Interviewer: What surface does the binder cover on this target, a leucine-rich repeat domain-containing protein from Salmonella enterica?

Designer: It covers the exposed edge of the last beta strand and the sheet face beside it. The minibinder's first strand pairs with that edge, and its first helix lies across the face. All the structures and outcomes we discuss are a model's predictions, plausible but unconfirmed by measurement.

Interviewer: The target sequence is MFDLIKHLNENDIEHTVSDLGNITVTGNLDLRHVSGVDALPDNLTVVGALNLSYTSITNLPDNLTFSSLDLRDTSITNLPDNLTVGEVVFLSRSSTITIPDNFSGTTVFLDA

The 81-residue starting binder is MSRSKYLEIRFRPGQSAERRLRVLERVLEFIMENPDEPEEYVDDILEEHLLRIFDSVSGEDQERILRMLEVLEELRRRRQQ

Co-folded model of the target and the binder:
């Protein structure tokens, strides 16, 4: 299982941890091409951009918060019903991901 | 058929021009962070969206759009080298 805290510390990525153990990354979190990213912790907040493209992740955690989210070239098939999105989710044009009706952000389809 | 086959932006119905501009800023930031990845024509499609909202935003936001268009011109120049 992916150890996000270890990754943040090893890469000097600014973050805080609440008394309940919930992680907030105060800027961007770029996990593109990082091996072993198969899951993220519940209640993760990324204040800026969260890049999960080209990772092995198959499910998003509960109560994920971000400004923008890059899911291109992942195996995710559904956005959760309760996903909080500030602005944008980036998807591959070939994506068959199911977008819930209550999704409040903008989806952008873009290939690389 | 729409020009969305290279870049497709699905705004929510009724979003204000100001909210659309914030989305377009995120798209530009994405392109700048991935300068070697985007397919051909992404810059043109983004420019088209920016011009479409230009008259609907404040003067301050119009100046922001002009700066974004300048960045897009620089990106085009790099890709043609």
């Amino acid at each position: 299982m992916f150890d996000l805290i270890k990754h943040l510390n090893e890469n000097d990525i600014e973050h805080t941890v609440s008394d309940l153990g919930n992680i907030t990354v105060t800027g961007n979190l770029d996990l593109r091409h990082v091996s072993g990213v198969d899951a993220l912790p519940d209640n993760l907040t990324v204040v800026g951009a969260l890049n999960l493209s080209y990772t092995s992740i198959t499910n998003l955690p509960d109560n994920l918060t971000f400004s923008s989210l890059d899911l291109r070239d992942t195996s995710i098939t559904n956005l959760p019903d309760n996903l909080t999105v500030g602005e944008v989710v980036f998807l591959s044009r070939s994506s068959t991901i199911t977008i819930p009706d209550n999704f409040s952000g903008t989806t952008v389809f873009l290939d690389a | 058929m729409s020009r969305s086959k290279y870049l497709e932006i699905r705004f929510r119905p009724g979003q204000s021009a100001e909210r659309r501009l914030r989305v377009l800023e995120r798209v530009l930031e994405f392109i700048m962070e991935n300068p070697d990845e985007p397919e051909e024509y992404v810059d043109d499609i983004l420019e088209e969206h920016l011009l479409r909202i230009f008259d609907s935003v404040s003067g301050e936001d119009q100046e922001r759009i002009l700066r974004m268009l300048e960045v897009l011109e620089e990106l085009r120049r790099r890709r043609q080298q």

Each mutant is compared with its parent, the best design so far. What does the binder replacement p.Asn34Asp do?

Designer: It is predicted to bind better and becomes the parent. This loop residue trades a hydrogen bond to target Arg32 for a glancing contact with target Ala112. Meanwhile binder Tyr6 gains contacts with target Arg93 and Phe109 and a backbone hydrogen bond with Asp111, so the benefit may be indirect.

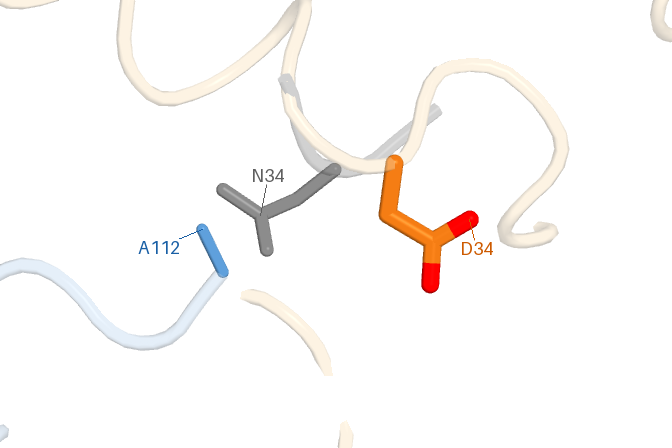
The p.Asn34Asp site, with the old side chain gray, the new one orange and target Ala112 blue. Throughout, dashed lines are the polar contacts of just the one model drawn; the text counts only contacts that most of the models share.

Interviewer: And p.Lys5Arg/p.Ile9His/p.Arg19Lys?

Designer: That mutant is predicted to bind far worse. In the parent, Lys5, Ile9 and Arg19 meet target Ala112, Val108 and the Gly86 backbone, respectively. The mutant cannot be placed reliably, so its contacts are unknown. Polar histidine may suit the target's valine poorly, but its effect is not isolated.

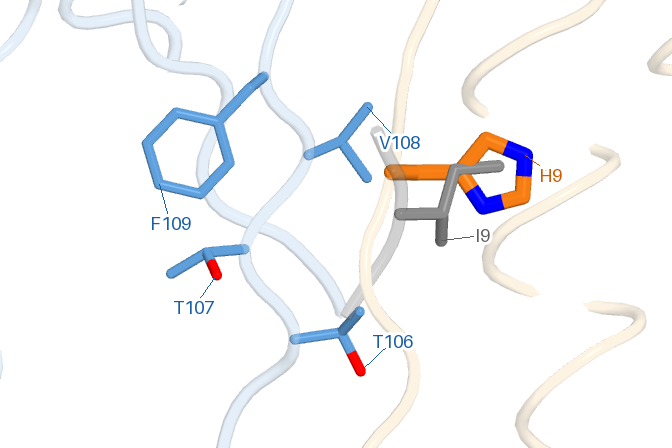
The p.Ile9His site beside target Thr106 through Phe109.

Interviewer: What about p.Glu37Leu?

Designer: It is predicted to bind worse. Neither side chain at this loop position holds a consistent target contact, so there is no direct explanation. Elsewhere, binder Tyr6, Arg22 and Arg26 lose their packing against target Asp111, Glu87 and Phe90, respectively.

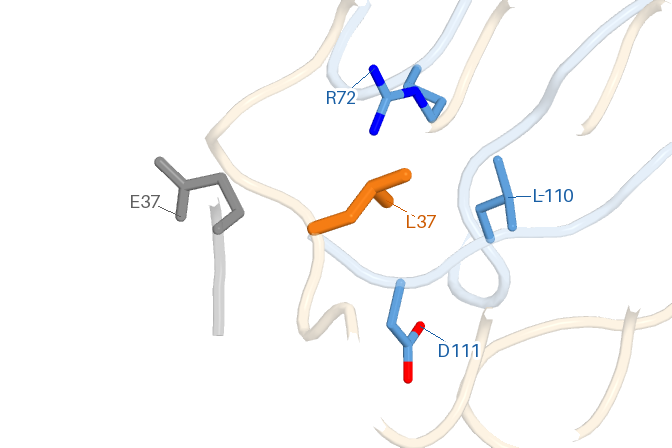
The p.Glu37Leu site with target Arg72, Leu110 and Asp111.

Interviewer: How does p.Lys5Trp/p.Tyr6Ile/p.Arg26Tyr fare?

Designer: Worse binding is predicted. Binder position 5 shifts from target Ala112 to Asp111, and the new helix tyrosine reaches beyond target Phe90 to Ser68, Glu87 and Val88. However, binder Ile6 keeps only target Arg93, losing Phe109 and the backbone bond with Asp111. That loss along the strand may outweigh the wider helix contact.

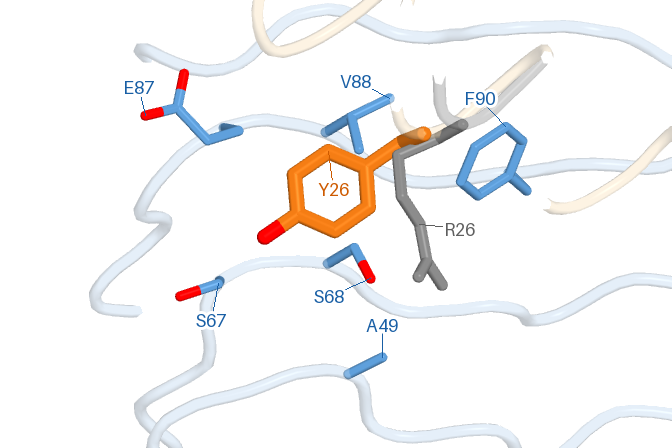
The p.Arg26Tyr site with target Ser68, Glu87, Val88 and Phe90.

Interviewer: What happens with p.Val23Ile/p.Phe30Val?

Designer: This pair is predicted to bind better, and both replacements carry forward. In the first helix, Ile23 touches target Val88 and Thr106 as valine did. Binder Val30 keeps target Phe90 but gives up Arg72 and Leu110. A smaller side chain might let the helix settle more comfortably, though the contacts show no clear cause and neither replacement can take sole credit.

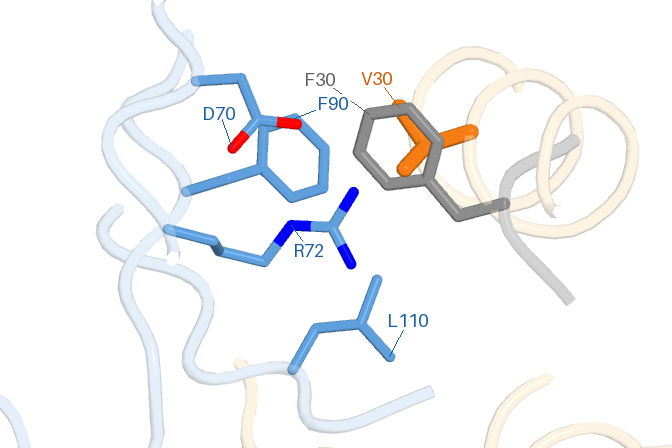
The p.Phe30Val site with target Arg72, Phe90 and Leu110.

Interviewer: And p.Arg19Gln, in the same helix?

Designer: Predicted binding is about the same, so the parent stays. Glutamine loses arginine's salt bridge to target Glu87 and its hydrogen bond to the Gly86 backbone. Binder Val30 and Ile31 now reach target Leu110, which may compensate.

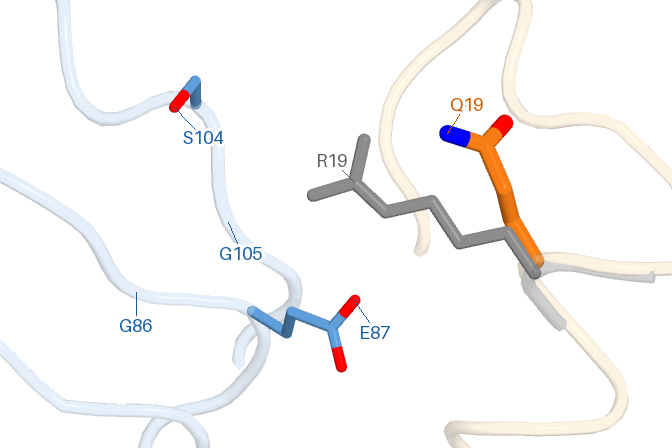
The p.Arg19Gln site with target Gly86 and Glu87.

Interviewer: What of p.Arg10Tyr/p.Arg22His/p.Ile23Leu?

Designer: It is predicted to bind far worse. Binder Tyr10 preserves the backbone bond with target Thr107 and the contact with Phe109. Binder His22 turns a salt bridge to target Glu87 into a hydrogen bond, while binder Leu23 leaves target Val88 for Glu87. Binder Phe11 and Arg26 also lose target Thr106 and Ser68, respectively. Weaker charge pairing and a poorly seated helix are plausible causes.

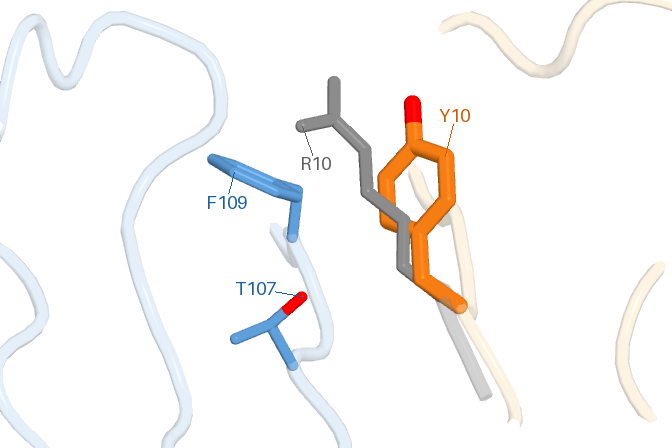
The p.Arg10Tyr site with target Thr107 and Phe109.

Interviewer: How about p.Tyr6Asn/p.Leu7Val/p.Phe11Tyr?

Designer: The prediction is worse binding. Binder Asn6 keeps the backbone bond with target Asp111 but lacks tyrosine's packing against Arg93, Phe109 and Asp111. Binder Val7 still meets target Leu110, while the new loop tyrosine only grazes target Thr106. This suggests that strand pairing needs support from side chains.

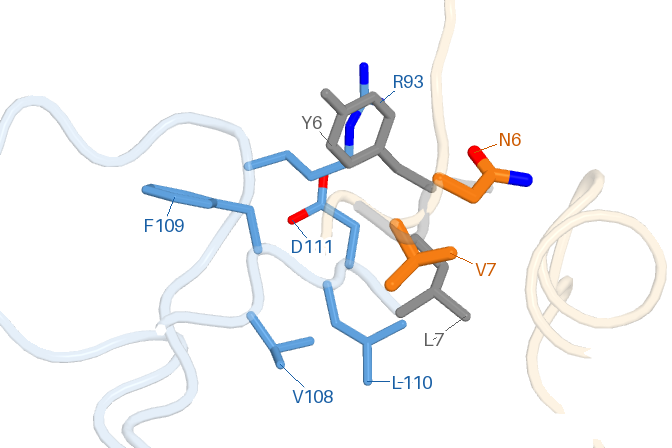
The p.Tyr6Asn/p.Leu7Val sites with target Arg93 and Val108 through Asp111.

Interviewer: What does p.Glu8Leu/p.Val27Trp do?

Designer: This mutant is predicted to bind far worse. Binder Leu8 keeps the backbone bond with target Phe109 and adds Arg93, while the helix tryptophan adds target Leu110 to Phe90 and Val108. Yet binder Tyr6 loses target Arg93 and Phe109, and binder Lys5 loses target Ala112. The new side chains may be displacing useful neighbors.

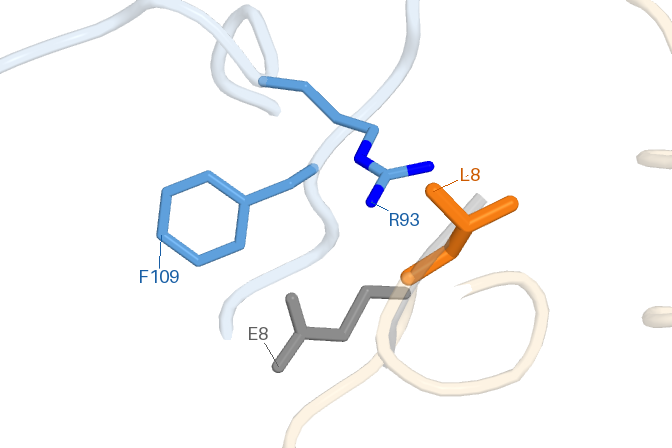
The p.Glu8Leu site with target Arg93 and Phe109.

Interviewer: And p.Lys5Tyr/p.Arg26Asp?

Designer: It is predicted to bind worse. Binder position 5 still touches target Ala112. Binder Arg26 hydrogen-bonds to target Ser68 and lies against it and Phe90, whereas aspartate hardly reaches that patch. Its shortness, or its negative charge near target Glu87, could be responsible.

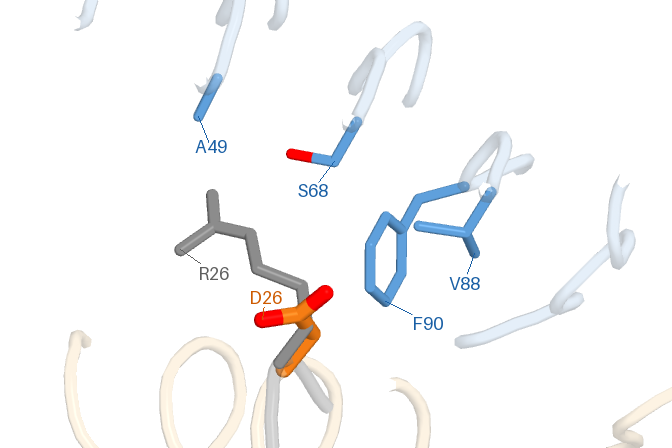
The p.Arg26Asp site with target Ser68, Val88 and Phe90.

Interviewer: What comes of p.Lys5Phe/p.Tyr6Leu/p.Leu7Val?

Designer: Binding is predicted to be worse. Binder Val7 retains target Leu110, but binder Phe5 finds no lasting partner. Binder Leu6 merely skims the surface tyrosine covers and loses the backbone bond with target Asp111. Hydrophobic character alone seems insufficient to hold this end of the strand.

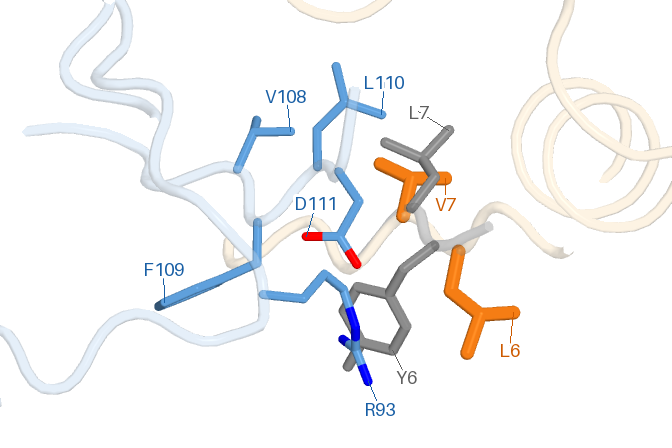
The p.Tyr6Leu/p.Leu7Val sites with target Arg93, Phe109, Leu110 and Asp111.

Interviewer: What about p.Phe11Ser/p.Asp34Trp/p.Val42Tyr?

Designer: Together they are predicted to bind worse. The tryptophan rests against target Arg72 and Ala112, and the tyrosine, in the second helix, engages target Leu110 and the Asp111 backbone. Both replace faint contacts. But serine largely gives up phenylalanine's hold on target Thr106, and binder Lys5 and Arg19 lose target Ala112 and Gly86, which may cost more than the added bulk returns.

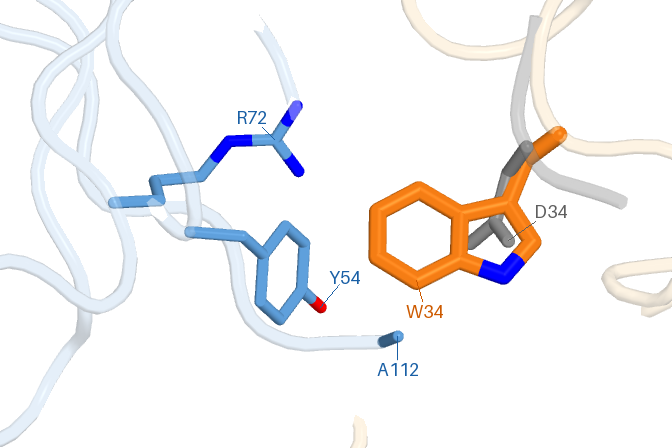
The p.Asp34Trp site with target Tyr54, Arg72 and Ala112.

Interviewer: How does p.Arg12Asn/p.Ile23Val/p.Val42Leu fare?

Designer: It is predicted to bind better and becomes the parent. Binder Arg12 hydrogen-bonds to the backbone of target Phe103, whereas asparagine bonds to those of Ser104 and Gly105 too, and binder Gln15 joins in at target Ser104. A short amide seems well matched to this loop. The restored binder Val23 keeps target Val88 and Thr106, and binder Leu42 settles against target Ala112. Any of these replacements could contribute.

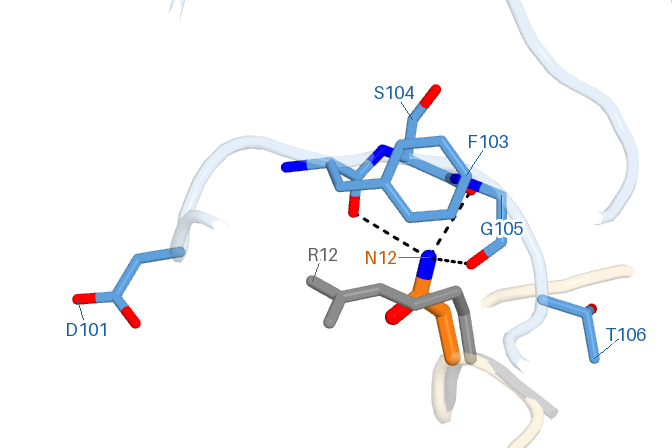
The p.Arg12Asn site with target Phe103, Ser104 and Gly105.

Interviewer: And p.Glu33Asn/p.Glu37Leu?

Designer: That pair is predicted to bind worse. Neither glutamate has a stable target partner, whereas asparagine brushes target Arg32 and leucine meets target Leu110 and Asp111. However, binder Tyr6 loses target Phe109 and Asp111, including the backbone bond. Since p.Glu37Leu alone also disturbs that tyrosine, the leucine may be unsettling the strand's end.

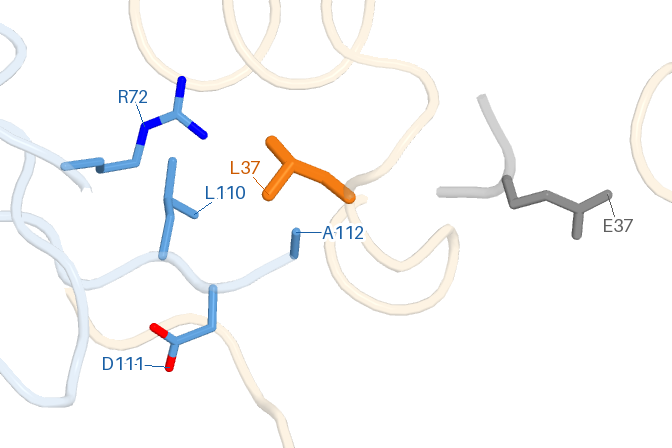
The p.Glu37Leu site with target Leu110, Asp111 and Ala112.

Interviewer: What happens with p.Leu7Ile/p.Arg26Ile/p.Asp34Glu?

Designer: Little change in binding is predicted, and the parent stands. Binder Ile7 adds target Val108 to Leu110, and binder Glu34 gains a salt bridge to target Arg72. Binder Ile26 adds target Glu87 and Val88 but loses the hydrogen bond to Ser68. With binder Gln15 and Val30 also losing target Ser104 and Leu110, gains and losses may cancel.

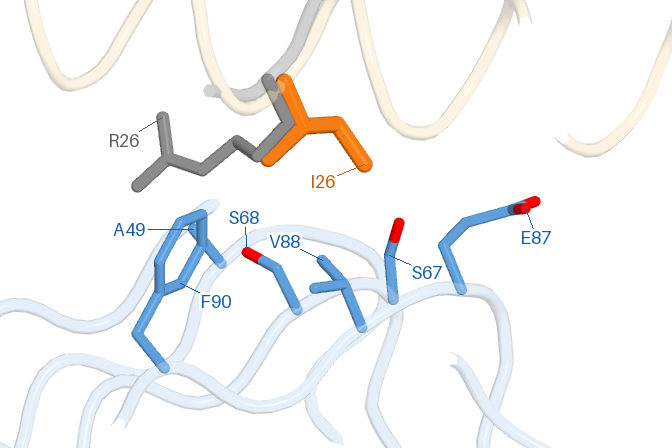
The p.Arg26Ile site with target Ser68, Glu87, Val88 and Phe90.

Interviewer: What of p.Lys5Gly/p.Ile45Val?

Designer: It is predicted to bind about as well as the parent and is not kept. Glycine gives up lysine's contacts with target Ala112 and only brushes Asp111, suggesting that the lysine is dispensable. Binder position 45, in the second helix, has no regular target contact either way.

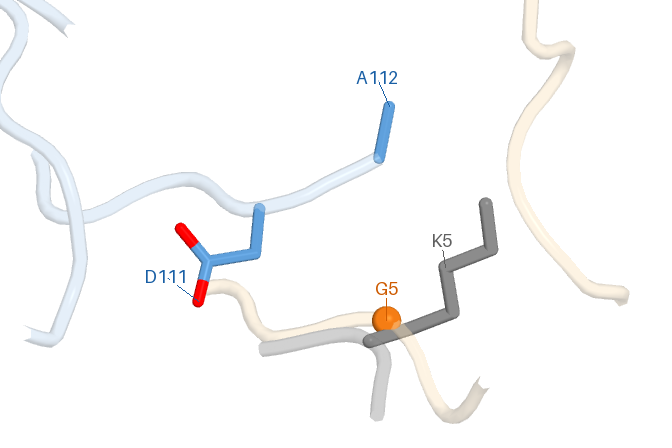
The p.Lys5Gly site with target Asp111 and Ala112.

Interviewer: How about p.Leu7Ile/p.Val23Gln?

Designer: Far worse binding is predicted. Binder Ile7 again adds target Val108. Glutamine leaves target Val88 and hydrogen-bonds to Thr106 and the Glu87 backbone, while binder Arg26 loses target Ser68 and Phe90. Because p.Leu7Ile also appears in a neutral mutant, suspicion falls on the longer, polar glutamine in a site that valine fits.

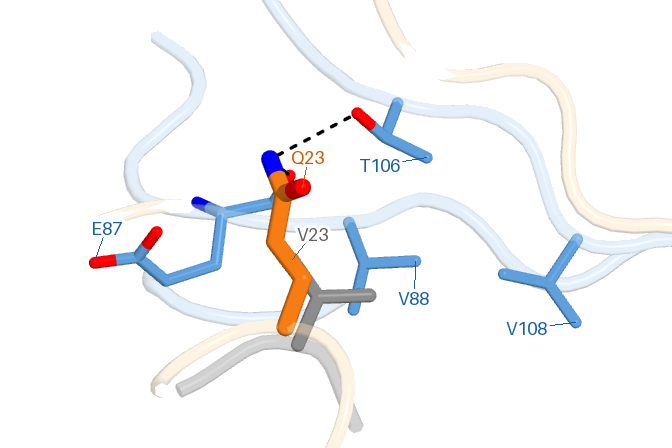
The p.Val23Gln site with target Glu87, Val88 and Thr106.

Interviewer: And p.Arg78Glu?

Designer: Predicted binding is essentially unchanged, so the parent remains. This third-helix position engages the target with neither charge. Elsewhere, binder Arg22 gains packing against target Glu87, and binder Gln15 loses its bond to target Ser104.

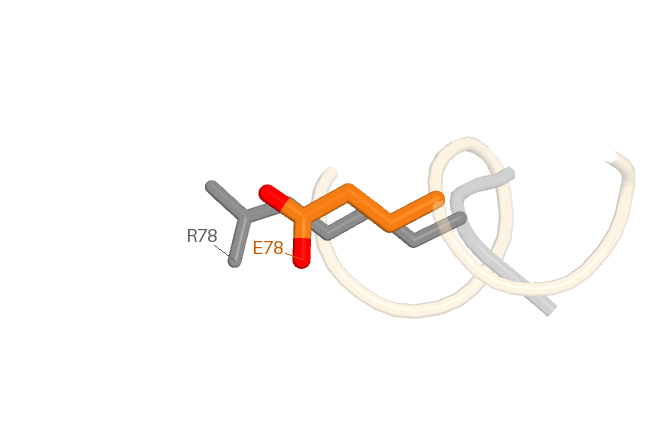
The p.Arg78Glu site, with no target residue near enough to draw.

Interviewer: Which design comes out best overall?

Designer: The one carrying p.Arg12Asn/p.Phe30Val/p.Asn34Asp/p.Val42Leu, with position 23 back at valine. It is predicted to bind far better than the start, with a confidently modelled interface. Its sequence is MSRSKYLEIRFNPGQSAERRLRVLERVLEVIMEDPDEPEEYLDDILEEHLLRIFDSVSGEDQERILRMLEVLEELRRRRQQ

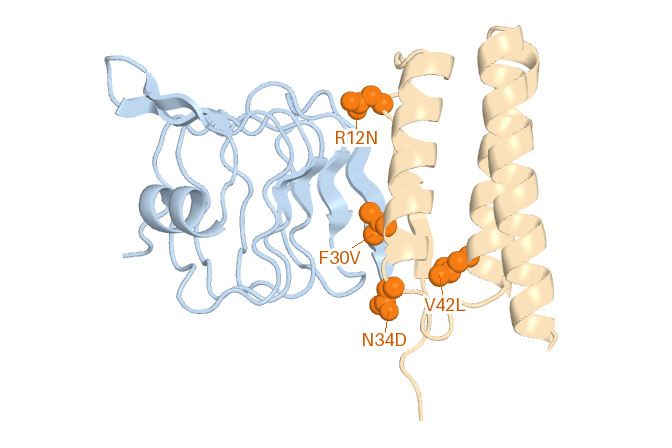
The final complex, with the target pale blue, the binder pale orange and side chains that differ from the start as orange spheres.

Interviewer: So what does this target want from a binder?

Designer: The predictions favor a paired strand, with binder Tyr6, Glu8 and Arg10 bonding backbone to backbone with target Asp111, Phe109 and Thr107. Tyrosine also covers target Arg93 and Phe109, while hydrophobic binder Leu7, Ile9 and Phe11 cover target Leu110, Val108 and Thr106. Just beyond, the amides of binder Asn12 and Gln15 suit the target loop's backbone.

On the first helix, they favor compact hydrophobic residues at binder positions 23, 27, 30 and 31, over target Val88, Phe90, Val108 and Leu110. At the rim, binder Arg19 and Arg22 pair with target Glu87, though the former seems optional. Binder Arg26 reaches target Ser68 and Phe90, and Leu42, on the binder's second helix, meets target Ala112. In the binder's loop, aspartate is preferred to asparagine at 34, and glutamate to leucine at 37.

More tentatively, since these replacements come in combinations, the predictions argue against removing binder Tyr6 or Phe11, and against histidine at 9, glutamine or leucine at 23, aspartate at 26 and tryptophan at 27. Above all, they disfavor added contacts that come at the expense of the paired strand or the seating of the helix.